Antibody Fv variants against PTS galactitol transporter subunit IIB

The target is PTS galactitol transporter subunit IIB from Chloroflexota, possibly a single domain of it.

Target sequence: MYKVKIIVVCGSGVAMAMHAAFKLREALEKEKLYVHIDGTGNNELASRIGSYDMVVSNAQVTVKTDKPVFSAIPLITGVGEKELLAQIVAKVKEIQEAKNGAK

Starting Fv, numbered sequentially along each chain: VH: EVQLVESGGGLVKPGGSLKLSCAASGFTFSGFDMSWVRQSPEKRLEWVATILGTGGNTYYPDSVKGRFTISRDNAKNTLYLQMSSLRSDDTAIYYCTRELNLFPEDHYWGQGTILTVSS VL: DIVVTQSPKFMSTSAGDRVSITCKARQDLKEEMNWYQQKPGQSPKLLIYRASNRATGVPDRFTGSGSGTDFTLTISSVQSEDVADYFCQQDDWADTTFGAGTKLELK

In silico complex, binder last:
Amino acid sequence: MYKVKIIVVCGSGVAMAMHAAFKLREALEKEKLYVHIDGTGNNELASRIGSYDMVVSNAQVTVKTDKPVFSAIPLITGVGEKELLAQIVAKVKEIQEAKNGAK
Amino acid sequence: EVQLVESGGGLVKPGGSLKLSCAASGFTFSGFDMSWVRQSPEKRLEWVATILGTGGNTYYPDSVKGRFTISRDNAKNTLYLQMSSLRSDDTAIYYCTRELNLFPEDHYWGQGTILTVSS
Amino acid sequence: DIVVTQSPKFMSTSAGDRVSITCKARQDLKEEMNWYQQKPGQSPKLLIYRASNRATGVPDRFTGSGSGTDFTLTISSVQSEDVADYFCQQDDWADTTFGAGTKLELK
């Protein structure tokens, strides 16, 4: 089973990225999804993005990518969190199904 | 200081059962996925089971699926491996491992406990 | 099963030598390769994670490199305390797999 790789980016550093990442992990575990989640600062994303399947960020992502990008702001504020998590869960399932099927 | 201490290994006949335990300390146990990895007498390493931090989700390779059950008690900071229908090729050192958190440098292994399956 | 082929199986070298151990996969693992050191009578200890990052306390003579299908662990100047078995591990998939190991000895 493929582990979907998510990178959480926070413009103000690793601590806020960690908070958003913990909320995301909890929601994905409730959906019985086994994923890999890392946190990083915005300045490091360009060098790290190649190892990940999607980005969740509270800062503007300036790296050109065809990978899914979601706002982390609803995870931080709680406003719109449920809708965001539903979108992320759906995308994780889509990526995992495509990866497992291609193997 | 992170510590993982396995126990419950021993000598068992083929077809027998045994339950391993792993006592965890020095970290928030419920925040980490946990695994069992075994090492054969030939020193081959094989992943055996994973349980997610909530304890609701478990994963196994085909070699042990249906025979082994991983579980955890987050209140007791303890990981378990219930093994049944044991075979001679299950003979190994069994390690408790803490899976990677958000910072992979946190990957830890216990000292191991020895299971011998012999007739 | 994700097969990871590790070579060499055995390596006998002199102190101060540079040595390299390789792991190869049949499919793109990105950077999802870890390296472990196992000294006699001890459990495995993480050396390198995500292909190239040294774990805490690992000397800088240990270097991980590669991505995709080909991964290398290099010891730039072997010390006597480096006598051990070395293993790679892919964890790109939940069914994580290990290389068969490399035994490093000193002459």
């Amino acid at each position: 089973m493929y582990k979907v790789k998510i990178i959480v980016v926070c413009g103000s550093g690793v601590a806020m990225a960690m908070h958003a990442a913990f909320k995301l992990r909890e929601a994905l575990e409730k959906e019985k999804l086994y994923v890999h989640i890392d946190g990083t600062g915005n300045n490091e994303l360009a060098s790290r993005i190649g190892s990940y399947d999607m980005v969740v960020s509270n800062a503007q992502v300036t790296v050109k990518t065809d990978k899914p990008v979601f706002s982390a702001i609803p995870l931080i504020t709680g406003v719109g969190e449920k809708e965001l998590l539903a979108q992320i869960v759906a995308k994780v399932k889509e990526i995992q199904e495509a990866k497992n099927g291609a193997k | 200081e992170v510590q993982l201490v396995e126990s419950g290994g021993g000598l068992v006949k083929p077809g027998g059962s045994l339950k391993l335990s792993c006592a965890a300390s020095g970290f928030t146990f419920s925040g980490f996925d946990m695994s069992w990895v075994r090492q054969s007498p030939e020193k081959r390493l094989e992943w055996v089971a994973t349980i997610l931090g909530t304890g609701g989700n478990t994963y196994y390779p085909d070699s042990v699926k249906g025979r082994f059950t991983i579980s955890r008690d987050n209140a007791k900071n303890t990981l378990y491996l219930q093994m049944s229908s044991l075979r001679s090729d299950d003979t190994a050192i069994y390690y408790c491992t803490r899976e990677l958190n958000l910072f992979p440098e946190d990957h830890y292994w216990g000292q191991g406990t020895i299971l011998t399956v012999s007739s | 099963d994700i097969v990871v082929t590790q070579s060499p199986k055995f390596m006998s070298t002199s102190a101060g030598d540079r040595v390299s151990i390789t792991c190869k996969a049949r499919q793109d693992l990105k950077e999802e390769m870890n390296w472990y050191q196992q000294k006699p009578g001890q459990s495995p200890k993480l050396l390198i994670y995500r292909a190239s990052n040294r774990a805490t306390g690992v000397p800088d003579r240990f270097t991980g490199s590669g991505s995709g299908t080909d991964f290398t662990l290099t010891i730039s100047s072997v010390q006597s305390e480096d006598v051990a078995d070395y293993f790679c591990q892919q964890d790109d998939w939940a069914d994580t797999t290990f290389g068969a190991g490399t035994k490093l000895e000193l002459k």

All structures and binding outcomes here are computed predictions, with no experimental measurement behind them.

1. Heavy N101 grazes target F22, I37 and D38, while light D92 forms a salt bridge with target K5 and backbone hydrogen bonds with K3 and K5. How would binding shift with heavy N101Y and light D92W? It would likely weaken sharply, so the starting design remains the parent sequence. The variant has no reliable pose. Two large aromatic side chains may crowd the interface, but neither can be blamed individually.

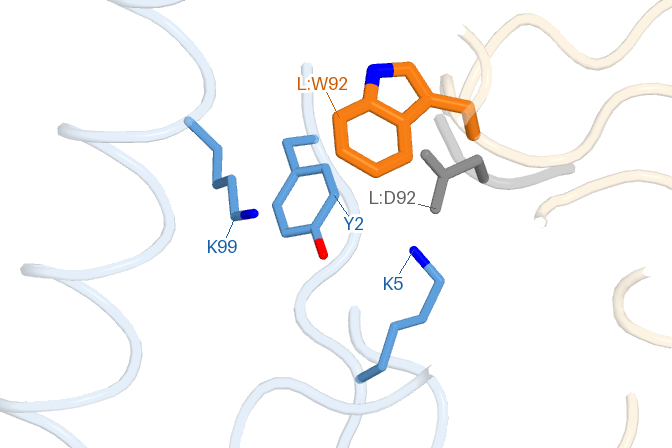
Light D92W near target Y2, K5 and K99, with the old side chain gray, the new one orange and target residues blue. Throughout, dashed lines are the polar contacts of just the one model drawn; the text counts only contacts that most of the models share.

2. Heavy D33 pairs with target R25 but lies near the like-charged E29, and light D91 hydrogen-bonds through its backbone to target K3. Is complex formation favoured or disfavoured by heavy D33G with light D91L? Neither, by prediction, and the parent sequence stays. G33 makes no lasting contact and L91 only brushes target K3 and K5. Losing a repulsion along with the salt bridge may even things out, as may new hydrogen bonds from heavy G53 and E99 to target E29 and Y34.

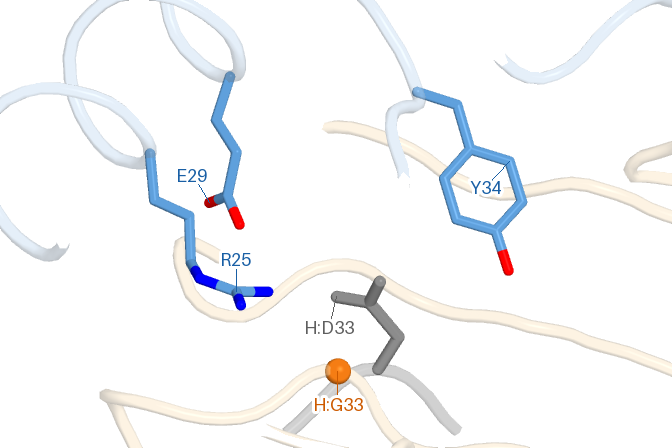
Heavy D33G with target R25, E29 and Y34.

3. Heavy D33 again starts between target R25 and E29. Light R50 contacts target H36 and pairs with D38, close to the positive R48. How do heavy D33W and light R50A rate for binding? Neutral, most likely, and neither is kept. W33 lies against target R25, E29, Y34 and V35 and hydrogen-bonds to E29, while A50 falls out of contact. A gain at one site may mask a loss at the other.

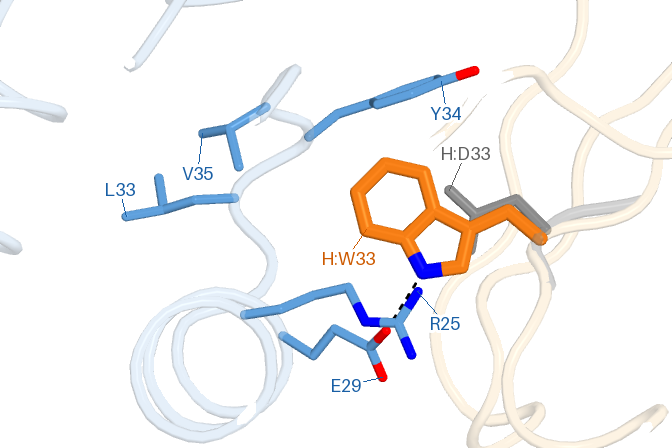
Heavy D33W with target R25, E29, L33, Y34 and V35.

4. Heavy E99, in CDR-H3, has no persistent contact with the target. True or false: heavy E99I would outperform the parent sequence? False: it is predicted to bind more weakly and is dropped. No dependable pose emerges, and direct contacts do not explain the loss. The glutamate may help support the loop's shape.

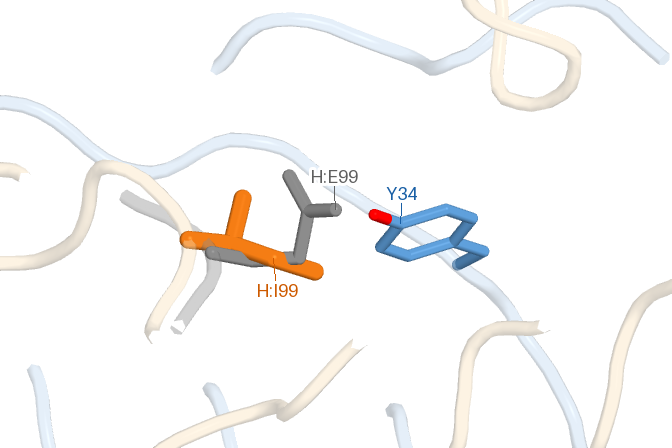
Heavy E99I beside target Y34.

5. Light D92, in CDR-L3, holds target K5 by a salt bridge and makes backbone hydrogen bonds with K3 and K5. What is the binding verdict on light D92L alone? Favourable: predicted binding is much stronger, and this variant becomes the parent sequence. L92 keeps the backbone bond to target K3 and packs against Y2 and K5. Light E32 takes over the K5 salt bridge, and light K30 no longer sits near that lysine, though it loses a hydrogen bond to target Y2. Leucine probably suits the tyrosine ring and the lysine's hydrocarbon stem while a neighbour satisfies the charge.

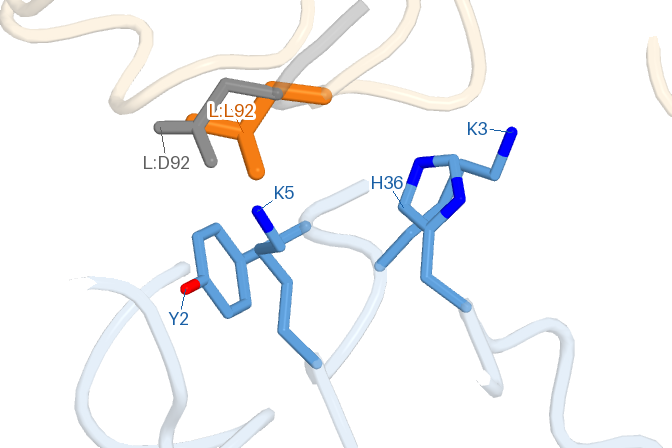
Light D92L with target Y2, K3, K5 and H36.

6. Heavy D33 pairs with target R25 near E29, and light K30 now pairs with target D53 near the positive K99. How would binding shift with heavy D33E and light K30N? It would probably strengthen, and both enter the parent sequence. The longer E33 packs against target Y34 and hydrogen-bonds to it. N30 hydrogen-bonds to target K5 and the backbone of S51. Each replacement trades a salt bridge and a repulsion for hydrogen bonding, which may explain the gain, though their shares are unknown.

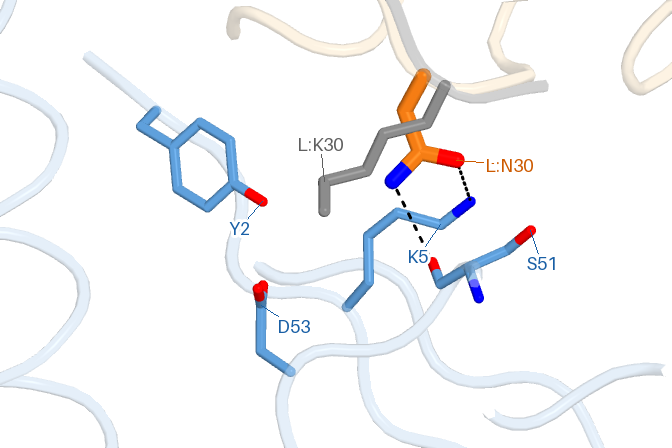
Light K30N with target Y2, K5, S51 and D53.

7. Heavy F103 rests on target V14, M18 and G39, and light E31 on target S51. Is complex formation favoured or disfavoured by heavy F103Y with light E31T? It is predicted to be about unaffected, so the parent sequence stands. Y103 retains only target M18, while T31 hydrogen-bonds to target K5. New polar contact may offset the reduced packing.

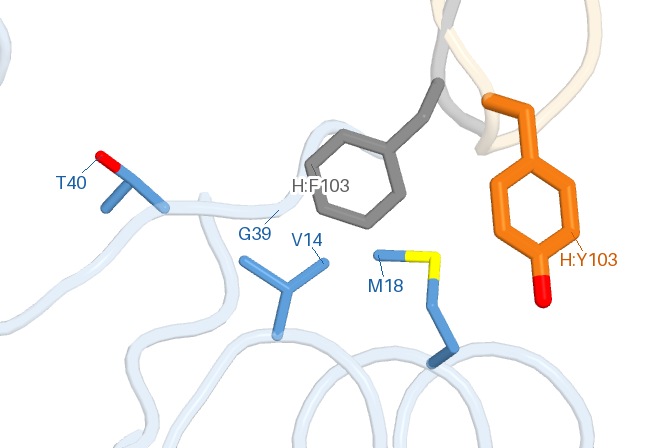
Heavy F103Y with target V14, M18, G39 and T40.

8. Heavy N57, in CDR-H2, hydrogen-bonds to the backbone of target E29 and leans on K32. How does heavy N57E rate for binding? Most likely neutral, and it is not carried forward. E57 still touches target K32, but a carboxylate cannot donate the hydrogen bond. Heavy E33 also swaps its bond to target Y34 for a salt bridge with R25. This region seems to accept alternative polar arrangements.

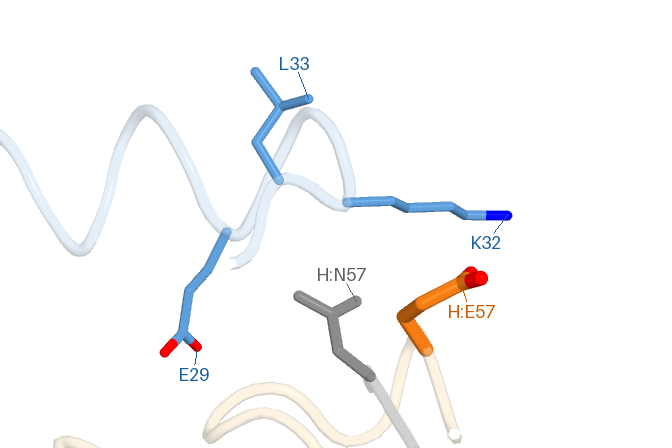
Heavy N57E with target E29, K32 and L33.

9. Heavy L102 sits against target M18, A21, I37 and D38, and light E31 against target S51. True or false: heavy L102I with light E31D would outperform the parent sequence? True, in the prediction, and both are kept. I102 gives up target M18 but adds a backbone hydrogen bond with G39, and D31 forms a salt bridge with target K5. Heavy N101 and G56 gain hydrogen bonds to target R25 and K32, while light N30 now only packs on K5. Isoleucine's branching may favour backbone pairing with the target strand, though the new salt bridge could matter as much.

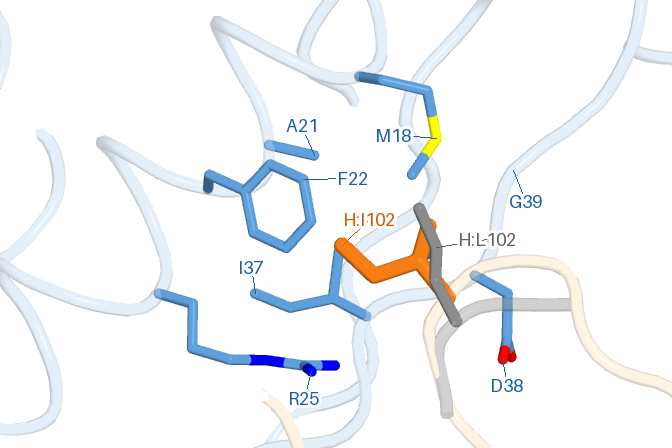
Heavy L102I with target M18, A21, F22, R25, I37, D38 and G39.

10. Light N30 touches target K5 and S51 and hydrogen-bonds to the S51 backbone. Light W93 spans target M1, Y2, N100 and K103. What is the binding verdict on light N30E with light W93Y? Unfavourable: predicted binding is far weaker, and the parent sequence is retained. E30 gains salt bridges with target K5 and K99 and a hydrogen bond to Y2, but leaves S51. The smaller Y93 reaches only target M1 and Y2, and heavy N101 loses target R25. The added charge pairs apparently cannot repay these losses.

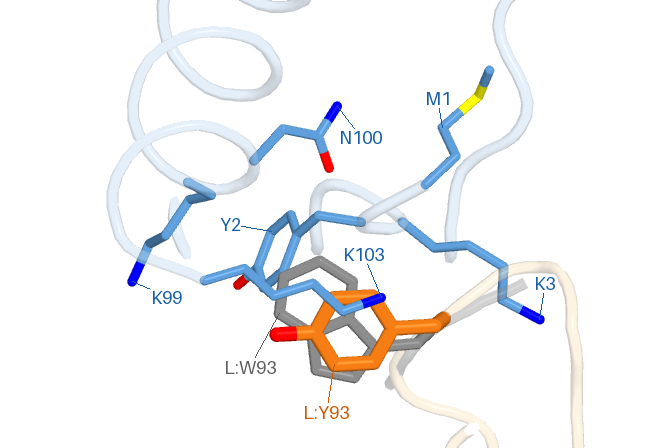
Light W93Y with target M1, Y2, K3, K99, N100 and K103.

11. Heavy T54 hydrogen-bonds to target E29 through both backbone and side chain, and heavy F103 rests on target M18 and G39. How would binding shift with heavy T54F and heavy F103L? It would probably hold about level, leaving the parent sequence in place. F54 keeps the backbone bond and lies against target E26 and E29, while L103 touches only M18. The added packing may balance the lost contacts, which include hydrogen bonds from heavy G56 and N57.

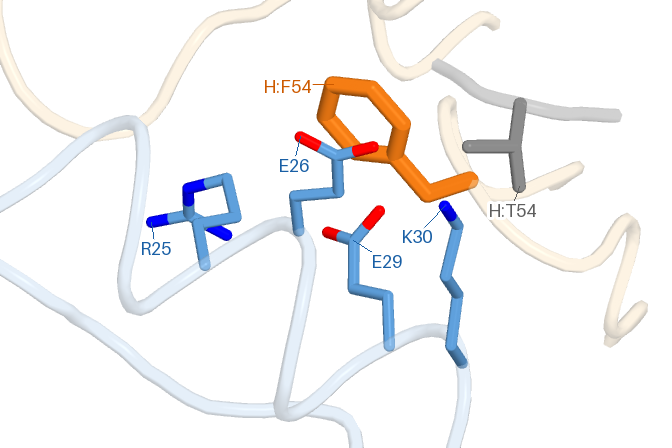
Heavy T54F with target R25, E26, E29 and K30.

12. Heavy T50 lies against target Y34, and heavy T54 has its two hydrogen bonds to target E29. Is complex formation favoured or disfavoured by heavy T50V with heavy T54R? Neither is predicted, and the variant is set aside. V50, similar in shape to threonine, still meets target Y34. R54 keeps the backbone bond and packs on target E29 and K30, but forms no salt bridge, and its charge near K30 may cancel any benefit.

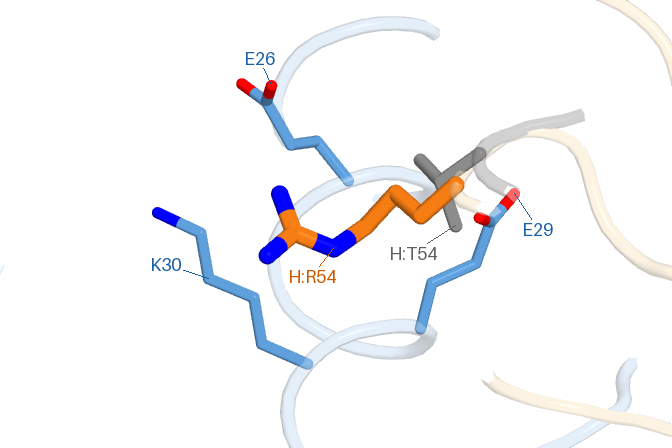
Heavy T54R with target E26, E29 and K30.

13. Light N30 contacts target K5 and S51, while light L92 packs on target Y2 and K5 and pairs with the K3 backbone. How do light N30G and light L92V rate for binding? Very harmful, most likely, and both are discarded. G30 has no stable contact, and the shorter V92 keeps target Y2 and K3 but misses K5. Stripping packing from both positions around that lysine is a plausible cause, and heavy N101 again loses target R25.

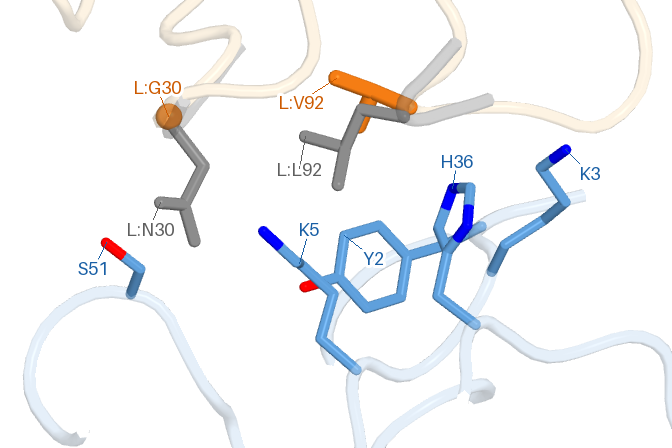
Light L92V and light N30G with target Y2, K3, K5, H36 and S51.

14. Light N30 bonds to the target S51 backbone, and light W93 covers target M1, Y2, N100 and K103. True or false: light N30T with light W93D would outperform the parent sequence? False: it is expected to bind far more weakly and is not adopted. The pose is too uncertain to assign contacts. Aspartate lacks tryptophan's broad surface and threonine lacks asparagine's reach, so either or both could be responsible.

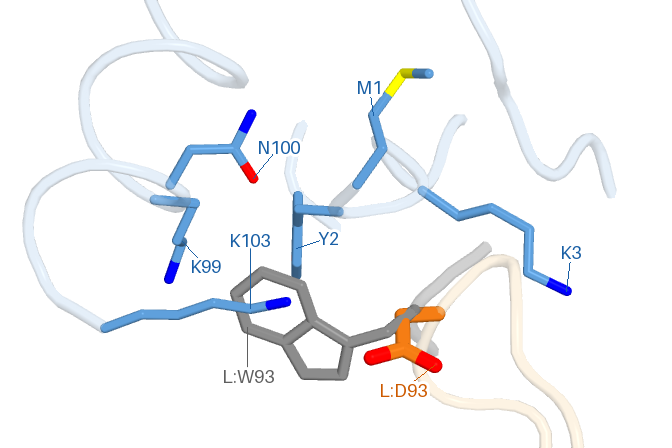
Light W93D with target M1, Y2, K3, K99, N100 and K103.

15. Heavy T54 bonds twice to target E29, and light L92 contacts target Y2, K3 and K5. What is the binding verdict on heavy T54S with light L92I? Indifferent: no real change is predicted, and the parent sequence stays. S54 keeps a side-chain hydrogen bond to target E29, and I92 preserves all of leucine's contacts. Unlike valine, isoleucine reaches target K5, which suggests that length matters here.

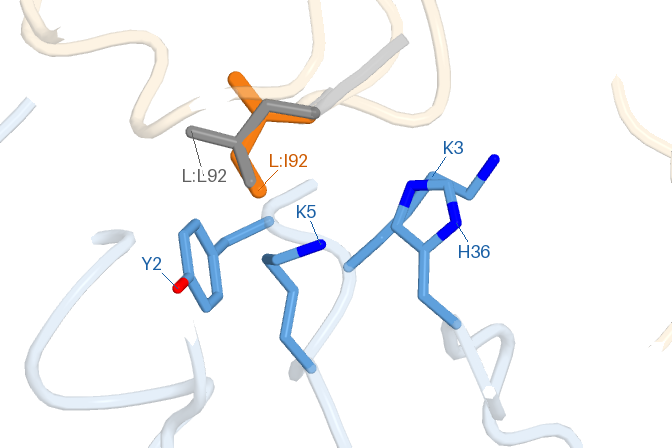
Light L92I with target Y2, K3, K5 and H36.

The best design is variant 9, which carries heavy D33E and L102I and light K30N, E31D and D92L. It has a confidently modelled interface and is predicted to bind far better than the starting Fv.

Final sequence: VH: EVQLVESGGGLVKPGGSLKLSCAASGFTFSGFEMSWVRQSPEKRLEWVATILGTGGNTYYPDSVKGRFTISRDNAKNTLYLQMSSLRSDDTAIYYCTRELNIFPEDHYWGQGTILTVSS VL: DIVVTQSPKFMSTSAGDRVSITCKARQDLNDEMNWYQQKPGQSPKLLIYRASNRATGVPDRFTGSGSGTDFTLTISSVQSEDVADYFCQQDLWADTTFGAGTKLELK

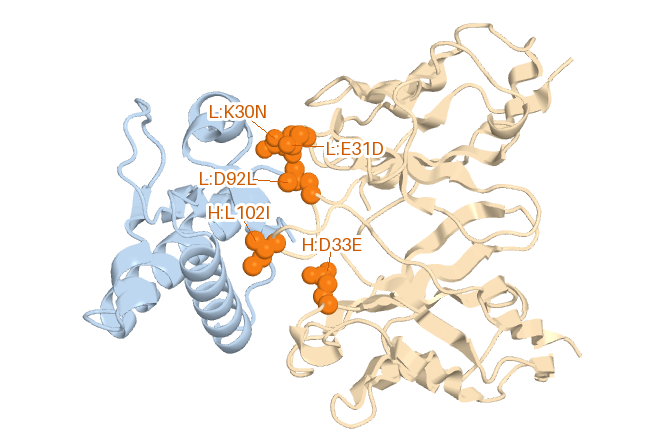
The whole final complex, with the target pale blue, the binder pale orange and side chains that differ from the start as orange spheres.

The predictions favour a light chain that grips the target's N-terminal segment. The clearest preference is for leucine, or probably isoleucine, at light 92, packing on target Y2 and K5. Light 92 and 94 pair with the backbone of target K3 and M1, and acidic residues at light 31 and 32 meet the charge of K5. Light N30 at target S51 and the broad ring of light W93 are worth preserving: every variant replacing N30 fares far worse, although always alongside a replacement at light 92 or 93.

On the heavy chain, the predictions favour a hydrophobic residue at 102 against target A21 and I37, with its backbone bonded to G39. Heavy E33, T50, L52 and Y59 gather around target Y34. Heavy 54, 57 and 103 accept varied side chains without a net gain. The modelled results argue against isoleucine at heavy 99, bulky aromatics at heavy 101 and light 92 together, and giving up close packing for extra salt bridges.